# Reading an Antibody Interface, One Edit at a Time

Our target is the Plant-specific domain TIGR01589 family protein from Poaceae, possibly a single domain of it: MALGDNSNPASYIHTVQHLIERCMTFGMSMEECMEALAKRADVQPVVTSTVWKELEKENKEFFDQYKQWMSEKRSATSNS

The starting binder is an antibody Fv, numbered sequentially along each chain: VH: QVQLVESGGGVVQPGRSLRLSCAASGFTFSDYWMHWIRQSPGKGLEWVAIINGEVDLTYYADSVKGRFTISRDNSKNTLYLQMNSLRAEDTAVYYCAKDLSLGKLGVSAMDVWGQGTTVTVSS VL: DIQMTQSPSTLSTSVGDRVTITCRASQSIVSLLAWYQQKPGKAPKLLIYKASSLQSGVPSRFSGSGSGTEFTLTISSLQPDDFATYYCQQLFSGYTFGQGTKLEIK

Structure prediction before any mutation:
């Protein structure tokens, strides 16, 4: 089921933002999130990357910690 | 007024299947991510799975991946958990919960829980 | 996975006491932490989200603080209704709960 066609572009962007935030909870990179939302929610990858980059601008400290944590988690997981 | 009621628990043998249901009322069900969480004396509280309100976006704990499937029917305001290939370690009280989605930081919490349904997996 | 360790495991205390419960994460979770209260035979109830935000309907005697790896739940003046088990939960990567802290009557 595709993500709904909201008549308000701001509402659509807010929905995409929320989906991105959930992808991050599960350790996804921007590229992984772009692929997942394209397949599962019919969100164009360019929309996902644009919203991700805006979130990063607004939350730089959080994103710096997230990227480091994600790198450490992936190293630990791949060792099994 | 928000209410969640689980059902479908029972006693089953290892390797069997069960399907849990969670009836929701008092809120716009399709607006919210929904969770399953379980609680056992051995492992305490353990998150199991999450599903988006409108699109087919789901995530699972590693311990249940490939065996459990979370789903929902928004027309019936009902959340489901299909549990296949059940093991003794799946024995727990299973709760459904509504997500509290807040803002840009991916903040969530489980703000309303059901009363739970008990699943016992034993020979 | 991010491990969440609560202390103490059990706390014996009296009505009117100030109570502090600690939760430690094995790595930084920024401020993505929630606190829950659970009474026997009942589901957990959300108290605090995002480390310090009070959930609607929760009495103001409950407060949360901390960021990074160390977090506290404080009850400023314990009431009879507050004897329960308390759980923290990180929401930064997946959803990991602490093992619980039981508040008992002294």
């Amino acid at each position: 089921m595709a993500l709904g066609d909201n008549s308000n572009p701001a509402s659509y962007i807010h929905t995409v933002q929320h989906l991105i935030e959930r992808c991050m909870t599960f350790g996804m990179s921007m590229e992984e999130c772009m692929e997942a939302l394209a397949k599962r929610a019919d969100v164009q990858p360019v929309v996902t990357s644009t919203v991700w980059k805006e979130l990063e601008k607004e939350n730089k400290e959080f994103f710096d910690q997230y990227k480091q944590w994600m790198s450490e988690k992936r190293s630990a997981t791949s060792n099994s | 007024q928000v209410q969640l009621v689980e059902s479908g628990g029972g006693v089953v043998q290892p390797g069997r299947s069960l399907r849990l249901s969670c009836a929701a009322s008092g809120f716009t069900f399709s607006d919210y991510w929904m969770h399953w969480i379980r609680q056992s004396p051995g492992k305490g509280l353990e998150w199991v799975a999450i599903i988006n309100g409108e699109v087919d976006l789901t995530y699972y704990a590693d311990s249940v991946k490939g065996r459990f499937t979370i789903s929902r029917d928004n027309s019936k305001n009902t959340l489901y958990l299909q549990m296949n290939s059940l093991r003794a370690e799946d024995t727990a009280v299973y709760y459904c919960a509504k997500d509290l989605s807040l803002g840009k930081l991916g903040v969530s919490a489980m703000d309303v829980w059901g009363q739970g349904t008990t699943v016992t997996v034993s020979s | 996975d991010i491990q969440m360790t609560q202390s103490p495991s059990t706390l014996s205390t009296s009505v009117g006491d100030r109570v502090t419960i600690t939760c430690r994460a094995s790595q930084s979770i920024v401020s993505l932490l929630a606190w829950y209260q659970q009474k026997p035979g009942k589901a957990p109830k959300l108290l605090i989200y995002k480390a310090s935000s009070l959930q609607s309907g929760v009495p103001s005697r409950f407060s949360g603080s901390g960021s990074g790896t160390e977090f506290t739940l404080t009850i400023s003046s314990l009431q009879p209704d507050d004897f329960a088990t308390y759980y923290c939960q990180q929401l930064f990567s997946g959803y990991t709960f602490g093992q619980g802290t039981k508040l008992e009557i002294k």

Every structure and every binding outcome here is computed by a model; none has been measured at the bench.

## Around heavy CDR-H2

We begin with heavy N52I, in CDR-H2. This edit ranks far lower than the starting design, which stays the incumbent. Heavy Asn52 only grazes target Leu19, and with isoleucine the model can't settle on a binding arrangement. So small a contact doesn't explain so large a drop, though losing a polar side chain may matter.

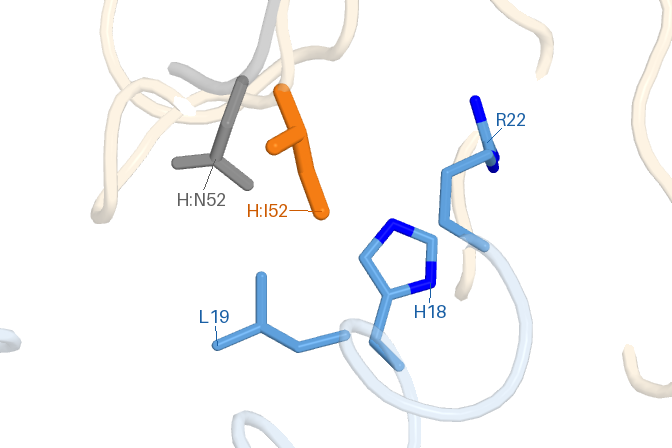
Heavy N52I laid onto the earlier pose, old side chain gray, new one orange, and target His18, Leu19 and Arg22 blue. Dashes in these pictures mark polar contacts in a single prediction; the text counts only contacts that most of the models share.

The next step combines heavy L57F in CDR-H2, heavy S108D in CDR-H3 and light Y95L in CDR-L3. The trio is predicted to bind much worse, and the incumbent stands. Heavy Leu57 lies against target Leu19, Leu37 and Arg40, and light Tyr95 covers Thr25 and Phe26; heavy Ser108 has only a glancing touch on Arg22. Y95L removes an aromatic ring beside Phe26, a plausible cost, but the three edits can't be separated.

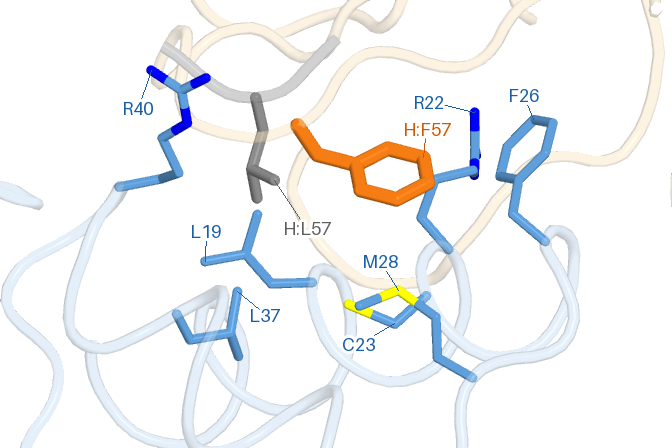
Heavy L57F laid onto the earlier pose, with target Leu19, Arg22, Cys23, Phe26, Met28, Leu37 and Arg40.

Now two CDR-L3 edits, light L91I and light Y95N. Predicted affinity decreases sharply, so neither is kept. Light Leu91 grazes target Thr25, while light Tyr95 makes the fuller contact with Thr25 and Phe26. Asparagine is smaller and more polar than tyrosine, which probably suits Phe26 less, but L91I may share the blame.

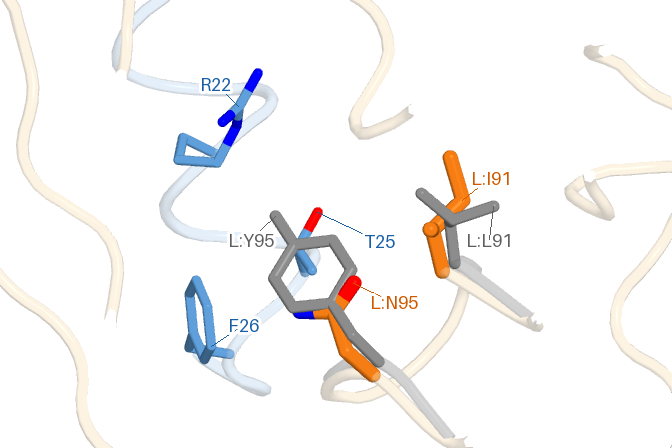
Light Y95N and L91I laid onto the earlier pose, with target Arg22, Thr25 and Phe26.

Back on the heavy chain, H35Y in CDR-H1 joins N52V and E54L in CDR-H2. Together they come out far behind in the prediction, and the incumbent is unchanged. The original side chains have only light contacts, with target Arg22, Leu19 and Met1 respectively. Those don't account for the size of the loss, and no single edit can be blamed.

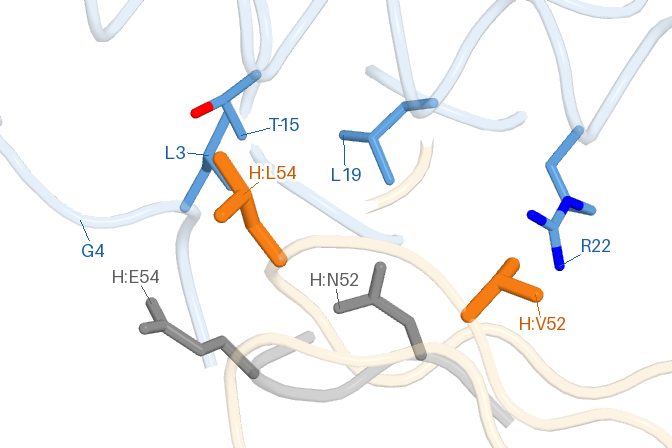
Heavy E54L and N52V laid onto the earlier pose, with target Leu3, Gly4, Thr15, Leu19 and Arg22.

Heavy Y59L, in CDR-H2, comes next with heavy G103K, in CDR-H3. The pair is expected to hurt badly, and the incumbent holds. Heavy Tyr59 rests on target Phe26 and Met28; heavy Gly103 sits lightly near Gln17 and Glu21. Leucine keeps the greasy character but gives up the ring, perhaps a loss beside Phe26. The lysine's share is unknown.

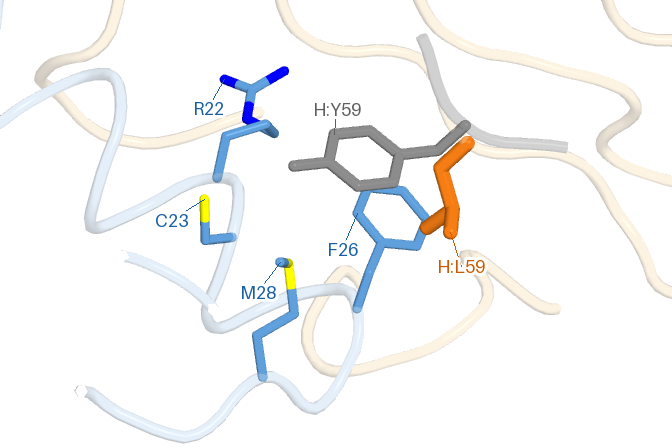
Heavy Y59L laid onto the earlier pose, with target Arg22, Cys23, Phe26 and Met28.

Heavy I50W in CDR-H2 is paired with heavy G103E in CDR-H3. This pair also ranks far lower and is dropped. Heavy Ile50 nestles against target Arg22 and Phe26, where tryptophan is much larger. Glutamate at 103 would also bring negative charge towards Glu21. Either could contribute, and the model offers no trustworthy pose to decide between them.

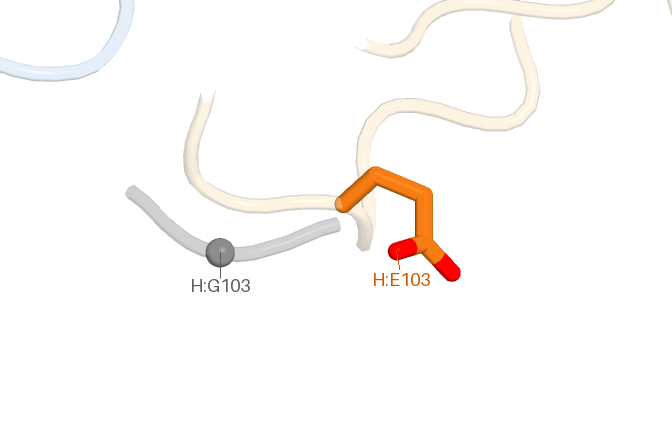
Heavy G103E, with no target residue close enough to be drawn.

Heavy Y59R in CDR-H2 arrives with light V30I in CDR-L1. The prediction is again much worse, and the incumbent remains. Heavy Tyr59 covers target Phe26 and Met28, a greasy surface that offers a charged arginine little. Light Val30 touches Phe62 and Gln65, and isoleucine is only a modest enlargement. Arginine looks the likelier problem, but this step doesn't isolate it.

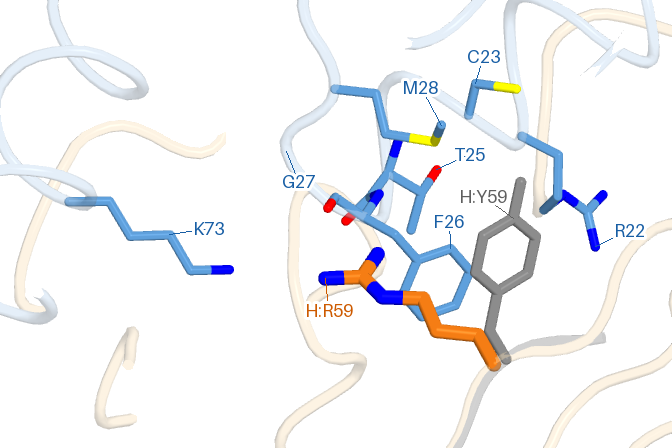
Heavy Y59R laid onto the earlier pose, with target Arg22, Cys23, Thr25, Phe26, Gly27, Met28 and Lys73.

## Heavy CDR-H3 and its neighbors

Heavy D99S, in CDR-H3, is a single edit. Predicted affinity decreases by a wide margin, and aspartate stays. Heavy Asp99 forms a salt bridge with target Arg22. Serine has no charge to answer that arginine, which is the likely reason for the fall.

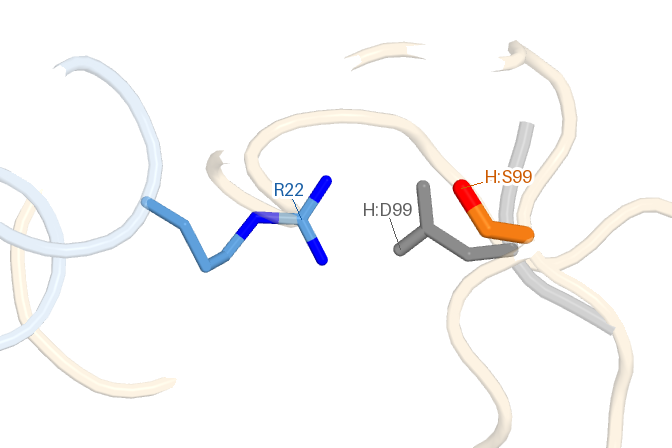
Heavy D99S laid onto the earlier pose, with target Arg22.

Three edits follow: heavy L57I in CDR-H2, heavy S101R in CDR-H3 and light L91W in CDR-L3. As a set they are predicted to bind far worse, so the incumbent carries on. Heavy Leu57 has the real contacts, with target Leu19, Leu37 and Arg40. Heavy Ser101 grazes His18 and Arg22, and light Leu91 grazes Thr25. An arginine at 101 would put positive charge near Arg22, one possible cost among three.

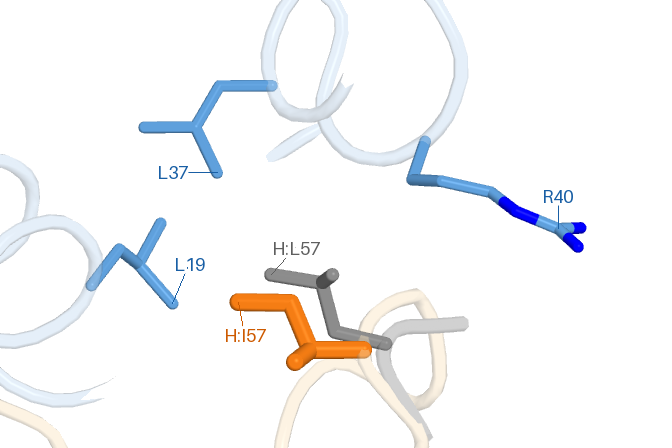
Heavy L57I laid onto the earlier pose, with target Leu19, Leu37 and Arg40.

Heavy K104R in CDR-H3 is tried with light S93T and light G94D in CDR-L3. The combination comes out well behind, and nothing changes in the incumbent. Heavy Lys104 lightly touches target Glu21, and arginine keeps its positive charge. Light Ser93 leans on Trp69, while light Gly94 shares a backbone-to-backbone hydrogen bond with Thr25. Adding a charged side chain at that glycine may disturb the fit, but the cause remains open.

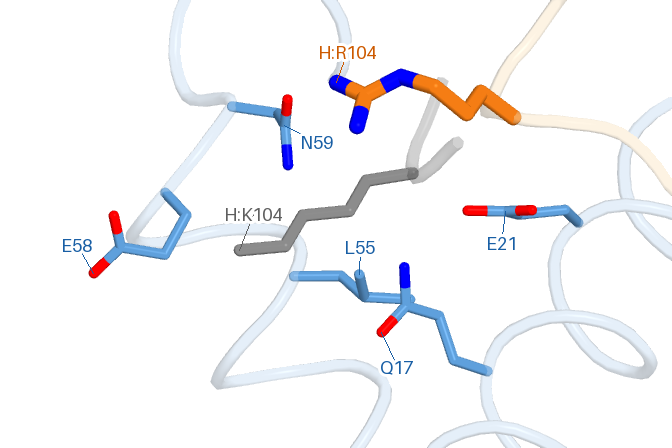
Heavy K104R, with target Gln17, Glu21, Leu55, Glu58 and Asn59.

## The heavy-chain center

Heavy I50E, in CDR-H2, now stands alone. It ranks far lower, and isoleucine is retained. Heavy Ile50 packs against target Arg22 and Phe26. Glutamate might have paired with the arginine, yet the outcome suggests that a charge beside Phe26 costs more than it returns.

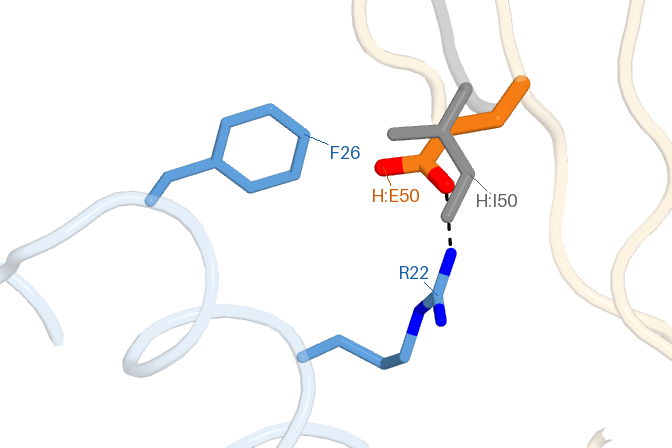
Heavy I50E, with target Arg22 and Phe26.

Heavy W33H, in CDR-H1, is also a lone edit. It is expected to hurt severely, and tryptophan stays. Heavy Trp33 hydrogen-bonds to target His18 and spreads over His18, Leu19 and Arg22. Histidine is aromatic too, but smaller and more polar, so it probably covers this patch less well.

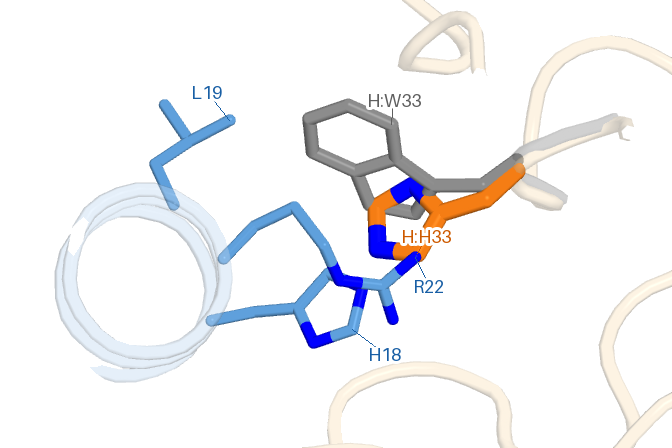
Heavy W33H laid onto the earlier pose, with target His18, Leu19 and Arg22.

## The light-chain loops and heavy CDR-H2

Light S93I, in CDR-L3, is the next single edit. It is predicted to bind far better than the incumbent and takes its place. Light Ser93 rests on target Trp69 alone; Ile93 reaches both Tyr66 and Trp69. A larger, greasier side chain likely suits these two aromatic neighbors.

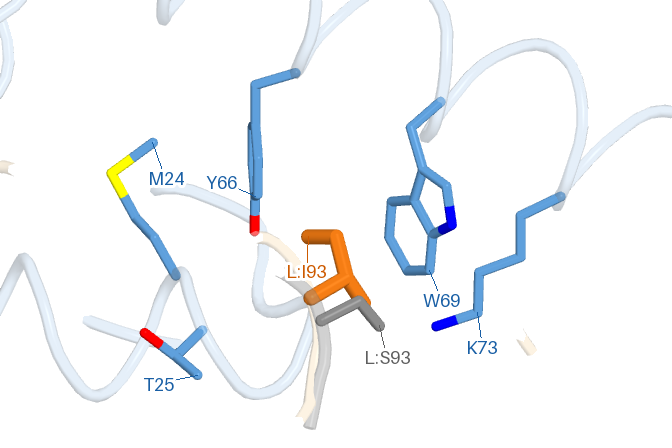
Light S93I, with target Met24, Thr25, Tyr66, Trp69 and Lys73.

Heavy E54L, in CDR-H2, is now tested by itself on the new incumbent. It comes out behind in the prediction, plainly though not drastically, and glutamate stays. Leu54 adds a faint touch on target Leu3 to the one on Met1, while heavy Gly103 loses a backbone hydrogen bond to His18. That loss may outweigh the small greasy gain.

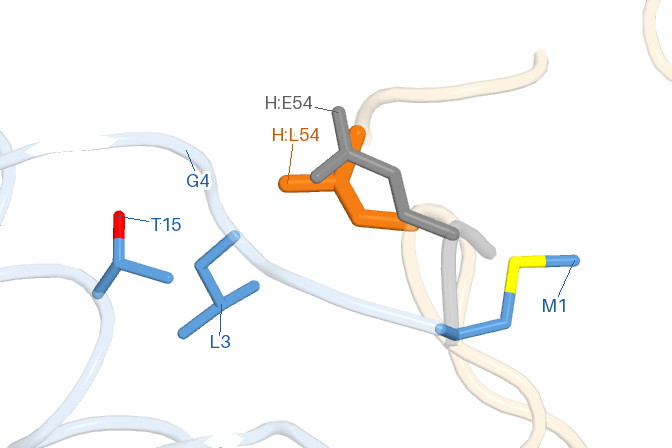
Heavy E54L, with target Met1, Leu3, Gly4 and Thr15.

Two CDR-L1 edits come together: light Q27N and light S28G. The pair ranks higher, and both are carried forward. In the incumbent, light Gln27 only brushes target Trp69; Asn27 packs against it properly. Position 28 grazes Gln65 before and after. The closer contact at 27 is the visible gain, though S28G could also contribute.

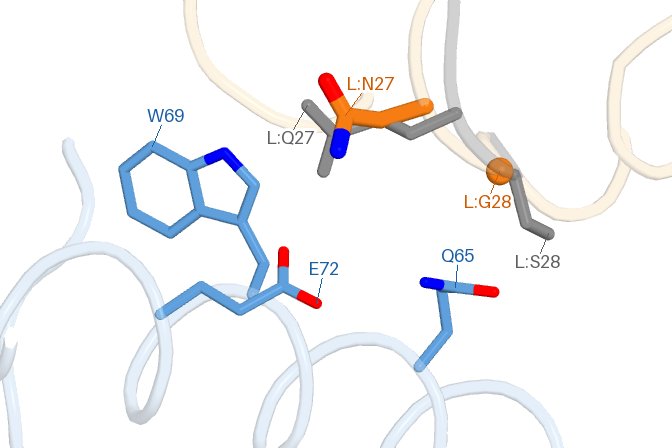
Light Q27N and S28G, with target Gln65, Trp69 and Glu72.

The next step brings heavy N52D and heavy D56V, both in CDR-H2, and light L91Y in CDR-L3. Predicted affinity increases, and all three join the incumbent. Heavy Asp56 has a salt bridge with target Arg40. Val56 gives that up but packs on Leu3, Leu19, Arg40 and Ala41, with its backbone hydrogen-bonding to Arg40. Heavy Val55 and Leu57 lose some packing, and heavy Lys104 gains a backbone hydrogen bond to Glu21. Positions 52 and 91 still make only slight contacts. Greasy cover at 56 may repay the lost charge pair, but the credit is shared.

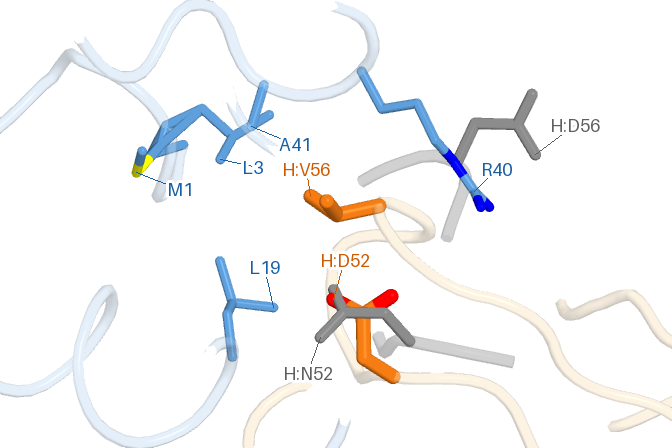
Heavy D56V and N52D, with target Met1, Leu3, Leu19, Arg40 and Ala41.

On the light chain, N27F in CDR-L1 meets Y91M and I93W in CDR-L3. This trio is predicted to bind much worse, and none is kept. Oddly, Phe27 and Trp93 each touch more of the target than the residues they replace, around Trp69. Elsewhere, heavy Ile50 loses its packing on Arg22, and light Tyr95 loses a hydrogen bond to that same arginine. The bulkier side chains may come at the expense of those contacts, but the contacts alone don't settle it.

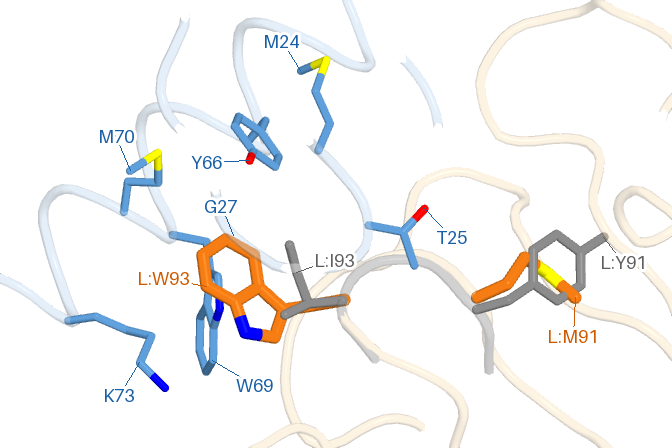
Light I93W and Y91M, with target Met24, Thr25, Gly27, Tyr66, Trp69, Met70 and Lys73.

Heavy V56T, in CDR-H2, is joined by light V30I, in CDR-L1. The pair ranks far lower, and the incumbent keeps both valines. Thr56 holds on to target Arg40 and Ala41 but loses Leu3, Leu19 and the backbone hydrogen bond. Light Ile30 trades Glu61 for Phe62 and keeps Gln65. Threonine's extra polarity is a likely handicap among greasy neighbors, though V30I remains a confounder.

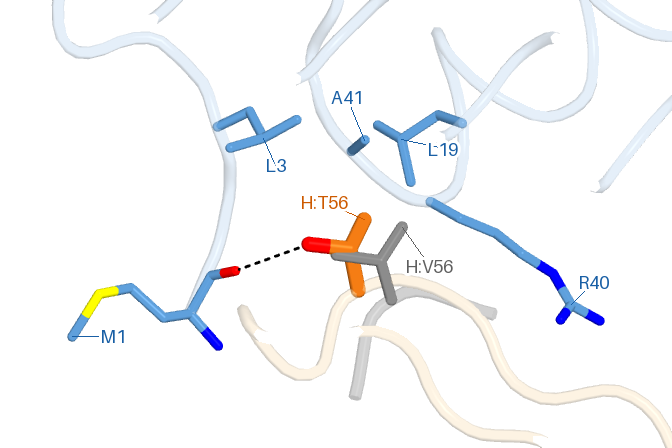
Heavy V56T, with target Met1, Leu3, Leu19, Arg40 and Ala41.

## The design that emerges

The overall best carries heavy N52D and D56V with light Q27N, S28G, L91Y and S93I. It is predicted to bind far better than the start, and its modelled interface is confident: VH: QVQLVESGGGVVQPGRSLRLSCAASGFTFSDYWMHWIRQSPGKGLEWVAIIDGEVVLTYYADSVKGRFTISRDNSKNTLYLQMNSLRAEDTAVYYCAKDLSLGKLGVSAMDVWGQGTTVTVSS VL: DIQMTQSPSTLSTSVGDRVTITCRASNGIVSLLAWYQQKPGKAPKLLIYKASSLQSGVPSRFSGSGSGTEFTLTISSLQPDDFATYYCQQYFIGYTFGQGTKLEIK

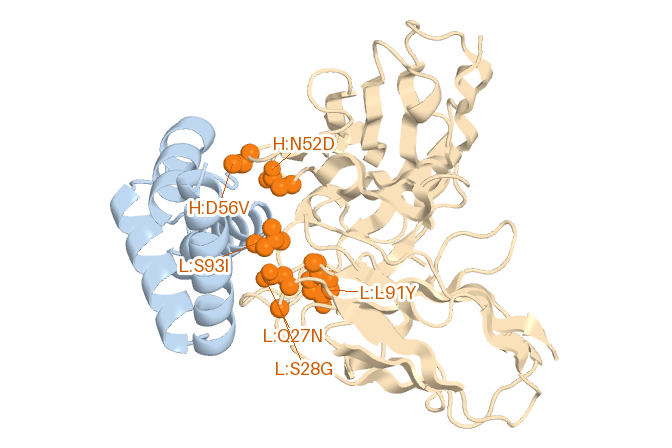
The whole final complex, target pale blue and binder pale orange, with side chains that differ from the start as orange spheres.

## What this target wants from a binder

The predictions favor a negative charge at heavy 99 to meet target Arg22, and a large aromatic at heavy 33 over His18, Leu19 and Arg22. At heavy 50 they favor a greasy side chain of moderate size against Phe26; glutamate fails alone, and tryptophan fails in company.

On the light chain, isoleucine at 93 has the clearest support, set against Tyr66 and Trp69. Threonine and tryptophan there appear only in losing combinations, so the limits on size and polarity are tentative. Asparagine at light 27 looks useful beside Trp69, with the same caution.

Valine at heavy 56 seems to suit the patch around Leu3, Leu19 and Ala41. Keeping heavy Leu57, heavy Tyr59 and light Tyr95 is also favored, although their replacements were never tested alone. Heavy 52 is better kept polar, and heavy 54 better left as glutamate, even though neither touches much.

What to avoid, then, is losing the charge that faces Arg22, placing charge against Phe26, and assuming that more contact means stronger predicted binding.